Substitutions in a nanobody against the ribonuclease P protein component

The target is the ribonuclease P protein component from Bacteroidota: MEKSERQTFSRNDRLCRTRLIQDLFEKGNAFYTSLFKVFWVIPDSIIPSPAQVAVSVPKKGFRHATDRNLLKRRIRESYRKRKHRLYSFLREEGISITFILIYRGSKIADYDSIDKAVEEVIEKLCKRAASLPGKS

Our starting nanobody, numbered sequentially along its chain, is: QVQLVESGGGMVQPGGSLRLSCAASGFSIEDYLWSWVRRAPGKGPEWVSTIIAGGDIINYADSVKGRFTISRDNAKNTLYLQMNSLKPEDTALYYCAALDVETDRHHWGQGTQVTVSS

Predicted structure:
């Protein structure tokens, strides 16, 4: 089904399986961007989409749930619109990834700032995944 | 210097409850990926539960889901594992672990023993 590439954010896009969280903890890699800490891994098991993501906004600095939910909504919306680039790359490489976006900004960033940061995350994920041992 | 100290283990009958604590020092509990891992006699490490730095992503191994609850107290810089409806197969040495994003290193405690037997 190509519906996941129509800018949706479905159950298949979400990081929710116990095994995948375990893989991320045991052998995950990390990097930073301006607004995110990113943990990512190539999972040992087959997943239903090229990537699965979880979004986290720390309570530190954002005590109100409405503020945290606003940030999560903006992040998910940006990712939903841009994930097709990541998916195309991962399909070409024949790999899947799971990752976690942890918001690290000190304030409630506007959508444009979040959108640029999500694009940066996708670019770095593609570069880091491409650095794995390739075909000879 | 980073230190993790587990406590709260002990002997309990099947069906009982225990609450494990992991006191962290040398860093903020909010900045890391946190897990409980257990090692039963003669077996390798088994992941139990993870709480992500934001505190809003929590996951459990299928074997403990519905019985165990991971939580944290940021003011005390302490991670918890509430274990209810304990079974003999839960007998293990329980460790807390933190993944340091900056160094890609795991920090481990010394472990606390949980024994479930009639």
């Amino acid at each position: 089904m190509e519906k996941s590439e129509r800018q949706t954010f479905s159950r298949n896009d979400r990081l929710c399986r116990t095994r995948l969280i375990q893989d991320l903890f045991e052998k995950g890699n990390a990097f930073y961007t301006s607004l995110f800490k990113v943990f990512w891994v190539i999972p040992d098991s087959i997943i239903p989409s090229p990537a699965q993501v979880a979004v986290s906004v720390p309570k530190k600095g954002f005590r109100h749930a409405t503020d945290r939910n606003l940030l999560k909504r903006r992040i998910r919306e940006s990712y939903r619109k841009r994930k097709h680039r990541l998916y195309s790359f991962l399909r070409e490489e024949g790999i899947s990834i799971t990752f976690i976006l942890i918001y690290r900004g000190s304030k409630i960033a506007d959508y444009d700032s979040i959108d640029k940061a999500v694009e940066e995350v996708i670019e770095k994920l593609c570069k880091r995944a491409a650095s794995l041992p390739g075909k000879s | 210097q980073v230190q993790l100290v587990e406590s709260g283990g002990g002997m309990v009958q099947p069906g009982g409850s225990l609450r494990l604590s992991c006191a962290a020092s040398g860093f903020s509990i909010e900045d890391y990926l946190w897990s409980w891992v257990r090692r039963a006699p003669g077996k390798g490490p088994e992941w139990v539960s993870t709480i992500i730095a934001g505190g809003d992503i929590i996951n459990y191994a299928d074997s403990v889901k519905g019985r165990f609850t991971i939580s944290r107290d940021n003011a005390k810089n302490t991670l918890y594992l509430q274990m209810n409806s304990l079974k003999p197969e839960d007998t293990a040495l329980y460790y807390c672990a933190a993944l340091d994003v900056e160094t890609d290193r795991h920090h481990w405690g010394q472990g606390t023993q949980v024994t479930v037997s009639s």

Everything we say about binding, structures and outcomes alike, comes from computation rather than experiment.

1. Consider D56→M, in the binder's CDR2. Relative to the starting design, our first parent, predicted affinity is lowered. A short acidic side chain gives way to a flexible, nonpolar one, but neither molecule is placed reliably on the target, so contacts cannot tell us why. We keep the parent.

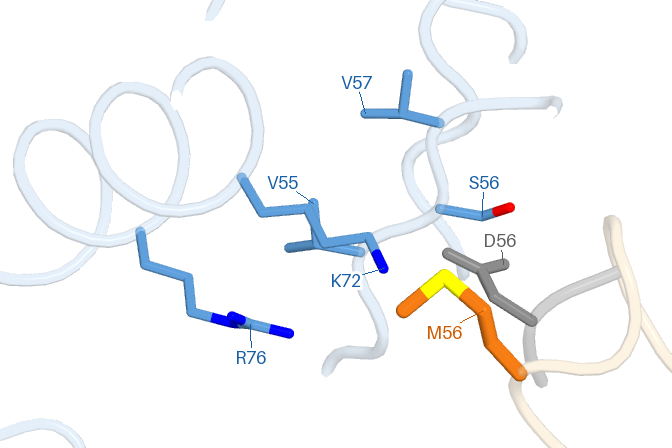
D56→M, with the old side chain in gray, the new one in orange, and target V55, S56, V57, K72 and R76 in blue. The close-ups each come from a single predicted structure, whose polar contacts are dashed; the text counts only contacts that most of the models share.

2. Should V101→L be made in CDR3, recognition of the target is predicted to continue about unaltered. Leucine adds a carbon and keeps the position hydrophobic. The mutant still has no well-defined binding mode, and we keep valine.

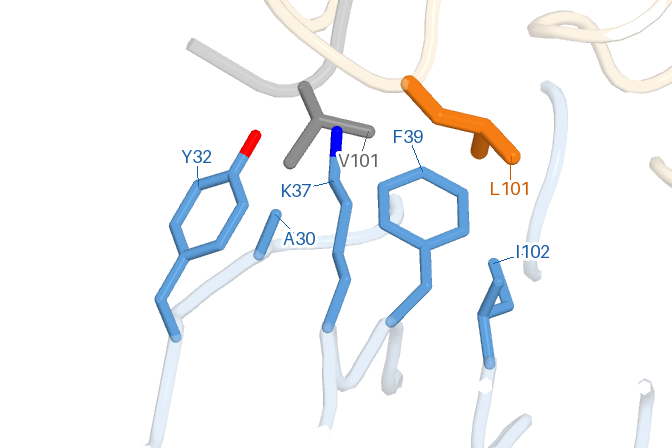
V101→L with target A30, Y32, K37, F39 and I102.

3. D104→N + H106→Y is predicted to be detrimental to binding. These substitutions remove a negative charge from CDR3 and enlarge one of its rings. Placement remains uncertain, and we cannot separate their effects. The parent stays.

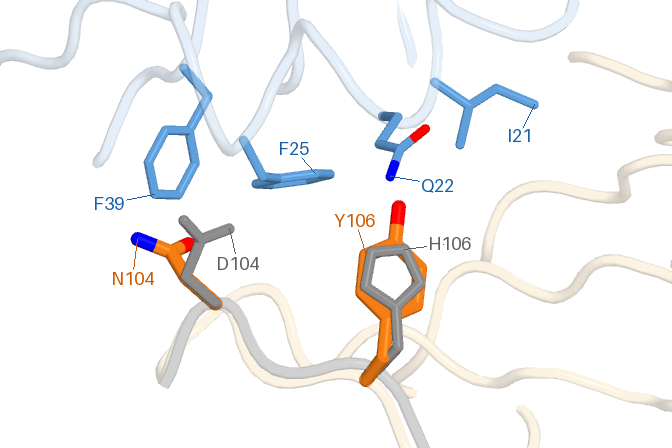
D104→N + H106→Y with target I21, Q22, F25 and F39, the parent overlaid on the mutant's pose.

4. Modelled binding after D100→E is better than the parent's. The nanobody now takes a definite position, with its S35 against target F25 and its V101 against the strands carrying target Y32 and F39. Yet E100 itself, in CDR3, makes no consistent contact with the target. It has the same charge and one more methylene, so the benefit may be indirect, perhaps through loop shape. This mutant becomes the parent.

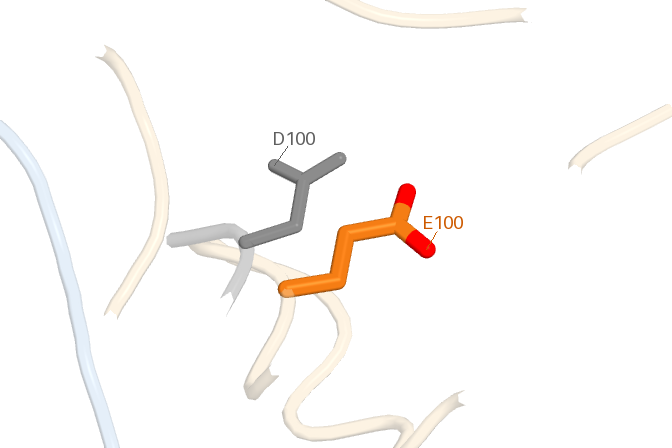
The binder's D100→E substitution, seen close up.

5. If D104→Y is applied, binding is expected to stay roughly flat. The aspartate rests against target N29 and hydrogen-bonds to the backbone of A30. In a shifted pose, tyrosine instead bonds to the target backbone at L24, K27 and G28, and lies against E26, K27, G28 and F39. Target F25 gains binder W47 and L99 as partners but loses S35. The trades seem to cancel, and we retain aspartate.

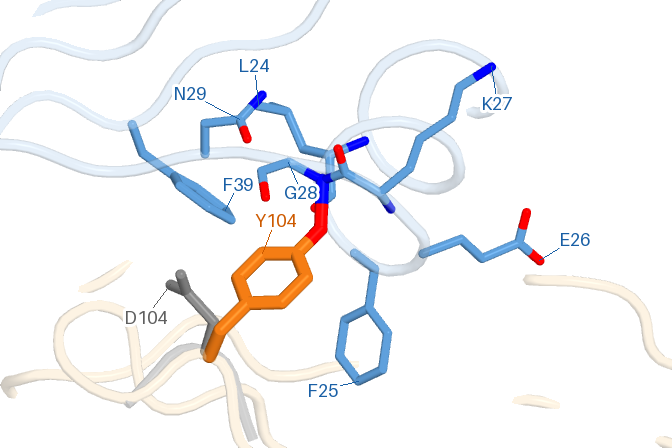
D104→Y with target L24 through N29 and F39, the parent overlaid on the mutant's pose.

6. The thing to know about S35→Y + D56→T is that it greatly weakens the predicted interaction. In the parent, S35 of CDR1 sits against target F25, while binder D56 hydrogen-bonds to target S56 and the backbone of V57. The mutant can no longer be placed reliably. Tyrosine may be too bulky beside F25, though threonine could share the blame. We take neither forward.

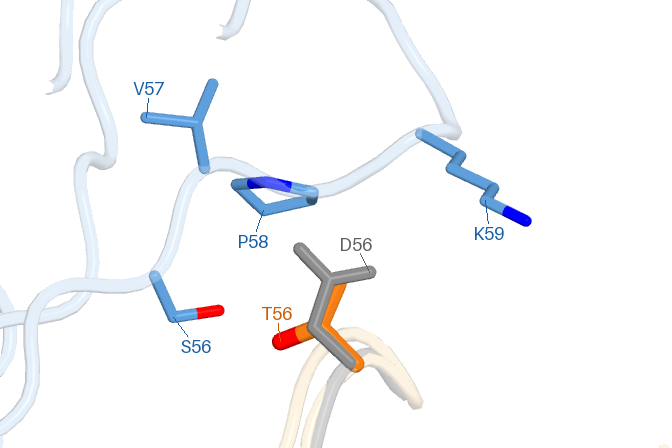
D56→T with target S56, V57, P58 and K59, the mutant overlaid on the parent's pose.

7. Consider V101→L again, now with E100 present. Predicted affinity is lowered. Valine nestles among target A30, F31, Y32, K37 and F39, whereas leucine keeps only K37 and F39, and binder D104 loses its packing against target N29. The compact, beta-branched shape seems to fit this surface better, a preference that may have been hidden when the nanobody had no settled pose. Valine stays.

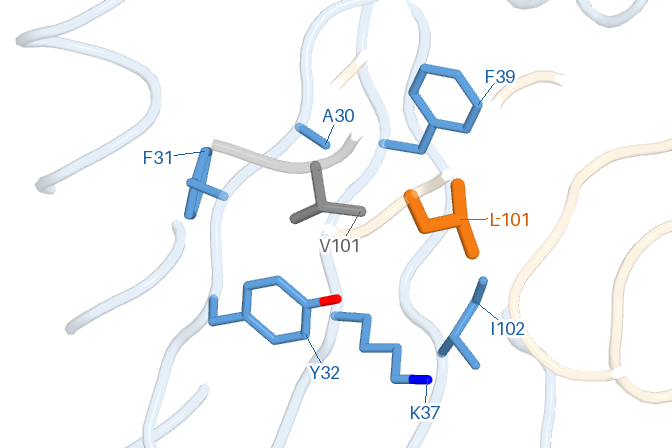
V101→L with target A30, F31, Y32, K37, F39 and I102.

8. Should Y32→N + D56→E be made, recognition is predicted to improve. Binder position 32, in CDR1, only grazes target F39 before and after. Glutamate gives up the aspartate's hydrogen bonds to target S56 and V57 and finds no lasting partner. The gains lie elsewhere: binder W47 leaves target T18 for I21 and F25, and binder I57 reaches target I102, although binder L33 and H106 let go of F25. This hydrophobic repacking may explain the result, but we cannot credit either substitution alone. Both enter the parent.

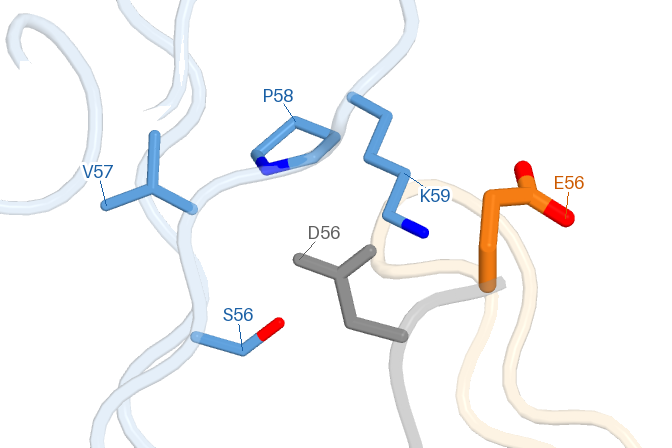
D56→E with target S56, V57, P58 and K59.

9. W34→M + D104→N is expected to be detrimental to binding. Binder position 34, in CDR1, has no regular target partner in either form. Asparagine loses the aspartate's hydrogen bond to the backbone of target A30 and merely brushes N29 and A30, plausibly because a neutral amide is a weaker acceptor. The pose shifts, giving binder E56 a salt bridge to target K72 but taking binder V37 off target F25. We keep the parent.

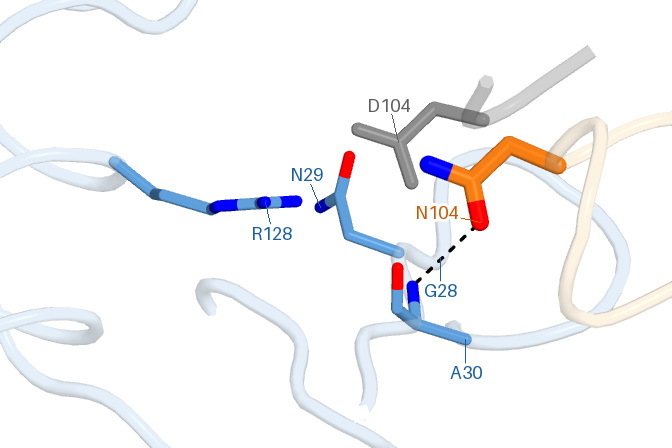
D104→N with target G28, N29, A30 and R128.

10. Computed binding after I52→F + H106→K is worse than the parent's. In CDR2, isoleucine lies against target F39, while the larger phenylalanine meets I100 instead. In CDR3, lysine keeps the histidine's hydrogen bond to the backbone of target F25, adds one to E26, and leans on F25 rather than K27. The binder moves, and its L33, V37 and W47 lose target L24, F25 and I21 respectively. The new contacts apparently do not make up for that, and the parent stands.

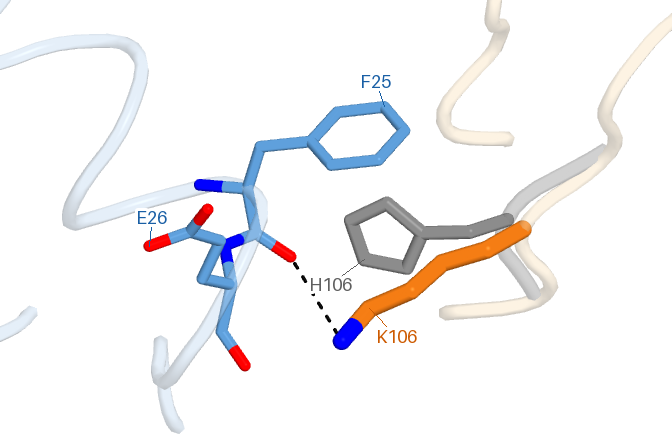
H106→K with target F25 and E26, the parent overlaid on the mutant's pose.

11. If I57→L + L99→H is applied, predicted binding goes down sharply. The parent's I57, in CDR2, fits against target S56, I100 and I102, and its L99, in CDR3, covers target G28 and N29. The mutant has no dependable pose. Moving a branch point and introducing a polar ring could each disturb close packing, and we cannot say which matters more. Both are dropped.

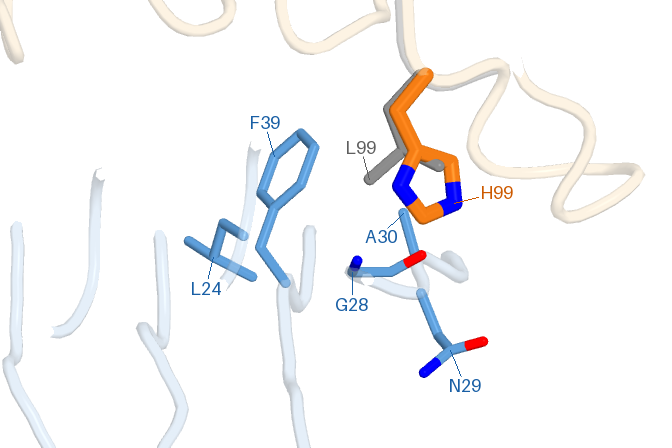
L99→H with target L24, G28, N29, A30 and F39, the mutant overlaid on the parent's pose.

12. The thing to know about A53→Q + H106→D is that it severely weakens the modelled interaction. In the parent, A53 of CDR2 just reaches target K37, while H106 rests on target K27 and hydrogen-bonds to the backbone of F25. The mutant's placement becomes uncertain. Aspartate cannot donate a hydrogen bond to a backbone carbonyl as histidine can, and glutamine needs more room than alanine, so either might contribute. We keep neither.

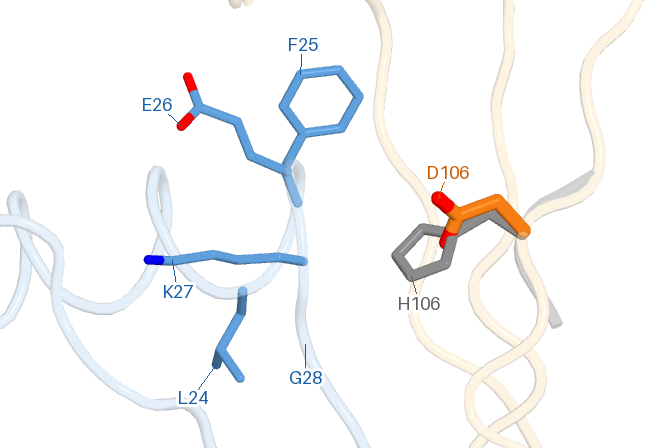
H106→D with target L24 through G28, the mutant overlaid on the parent's pose.

13. Consider N32→G + W34→M. Relative to the parent, predicted affinity is raised. Little changes at these CDR1 sites: position 32 still skims target F39, and position 34 still lacks a stable target contact. Elsewhere, the backbone of binder D31 gains a hydrogen bond to target K37, and binder E56 gains one to the backbone of target K59, while binder I57 loses target I102. Glycine's flexibility may let the loop settle differently, but it is never tested alone, and W34→M has now appeared in both a losing and a winning pair. We carry both forward.

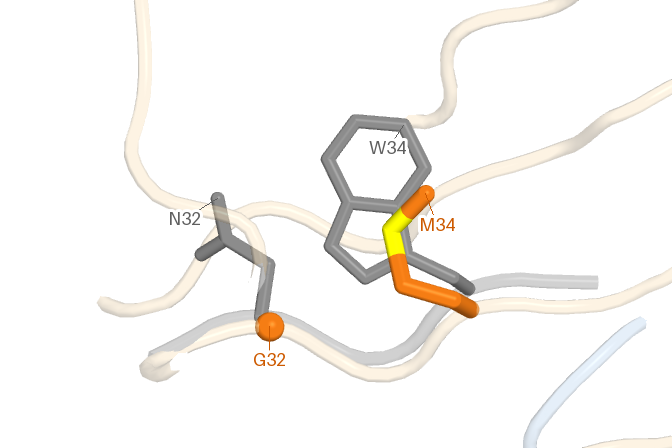
The binder's N32→G + W34→M substitutions, seen close up.

14. Should D31→W be made in CDR1, recognition is expected to deteriorate. The aspartate touches and hydrogen-bonds to target Y32, and its backbone bonds to target K37. Tryptophan lies against target K37 and P58 and makes neither bond. The backbone of neighbouring binder E30 also loses its bond to K37. Extra nonpolar surface seems a poor exchange for this polar network, so we keep aspartate.

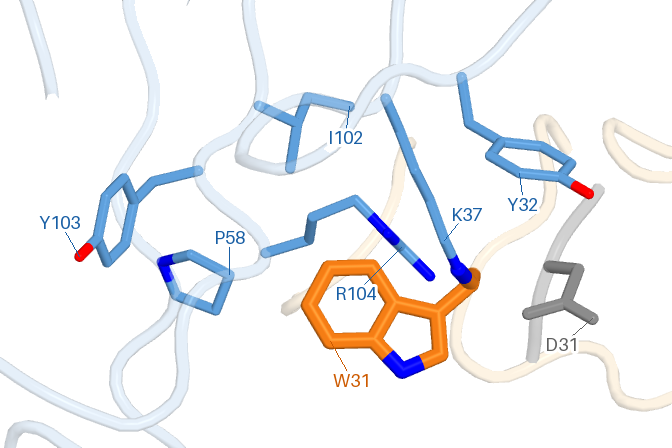
D31→W with target Y32, K37, P58, I102, Y103 and R104.

15. E30→Y + L33→N is predicted to be highly detrimental to binding. In the parent's CDR1, E30 forms a salt bridge with target K60 and bonds through its backbone to K37, while L33 sits against target L24 and F39. No reliable pose survives. Tyrosine removes the charge and asparagine puts a polar amide at a hydrophobic patch, so both are plausible causes. The parent is unchanged.

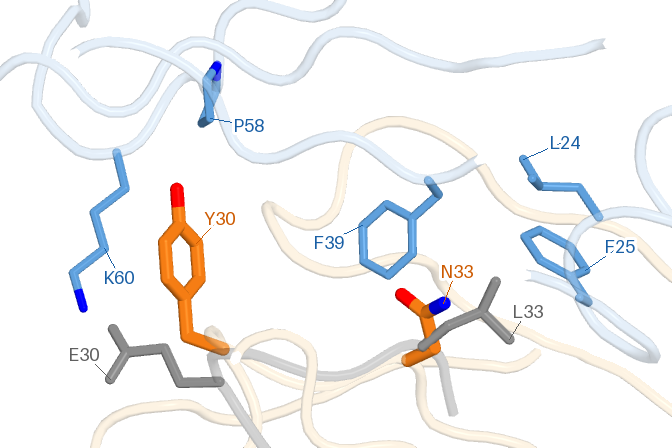
E30→Y + L33→N with target L24, F25, F39, P58 and K60.

16. Predicted binding after E56→L is better than the parent's. Glutamate runs along target V57, P58 and K59 and hydrogen-bonds to the backbone of K59, whereas leucine only grazes K59. Binder L99 gains packing with target A30, and V101 with target K37, but binder D31 and E102 lose backbone hydrogen bonds. These contacts do not clearly explain the gain, nor does hydrophobicity alone, since methionine here hurt the starting design. This mutant becomes the parent.

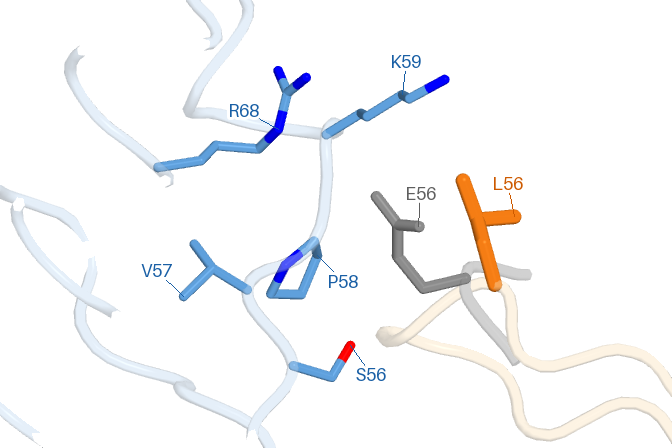
E56→L with target S56, V57, P58, K59 and R68.

17. If A97→S is applied, binding is predicted to stay about level. At the base of CDR3, alanine and serine both make only glancing contact with target F25. The added hydroxyl finds no target partner, and we keep alanine.

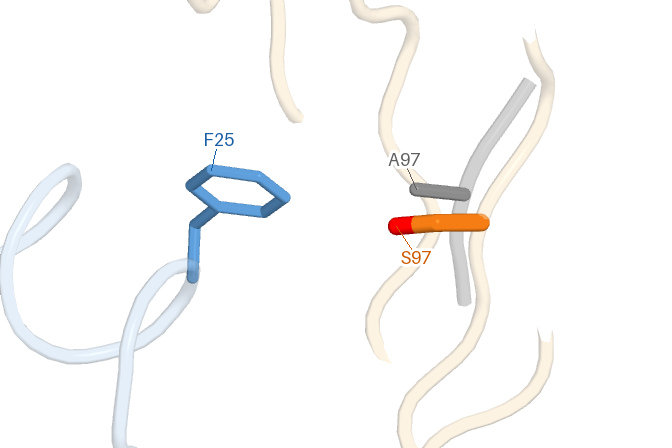
A97→S with target F25.

The best design overall is mutant 16, which carries Y32→G + W34→M + D56→L + D100→E relative to the start. It has a confidently modelled interface and is predicted to bind far better than the starting nanobody.

Its sequence is: QVQLVESGGGMVQPGGSLRLSCAASGFSIEDGLMSWVRRAPGKGPEWVSTIIAGGLIINYADSVKGRFTISRDNAKNTLYLQMNSLKPEDTALYYCAALEVETDRHHWGQGTQVTVSS

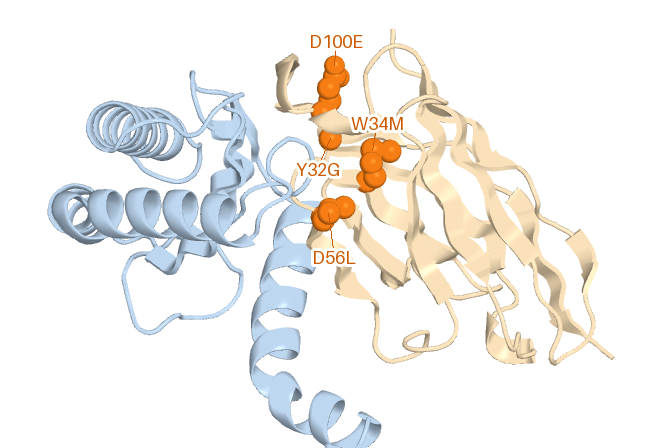
The whole final complex, with the target in pale blue, the binder in pale orange, and side chains that differ from the start as orange spheres.

So what does this target want? The predictions favor close packing over its hydrophobic patch of I21, L24, F25, F39 and I100. Binder S35 and framework V37, W47 and W108 surround target F25. Aliphatic L33, I52, L99 and V101 meet target F39, and binder I57 spans target I21 and I100. Shape matters at binder position 101, where valine is favored over leucine once the pose is established.

Around that patch, the predictions favor polar partners: an acid at binder 30 for target K60, aspartate at 31 for target Y32, and asparagine at 59 for target T18. Binder D104 and H106 hydrogen-bond to the target backbone, although tyrosine serves about as well at 104. The retained G32, M34, L56 and E100 make little direct contact, which suggests that they help position the residues that do.

The predictions argue against tryptophan at binder 31. With less certainty, because the substitutions came in pairs, they also argue against bulky rings at 35 and 52, polar residues at 33 and 99, asparagine at 104, and replacing E30, I57 or H106.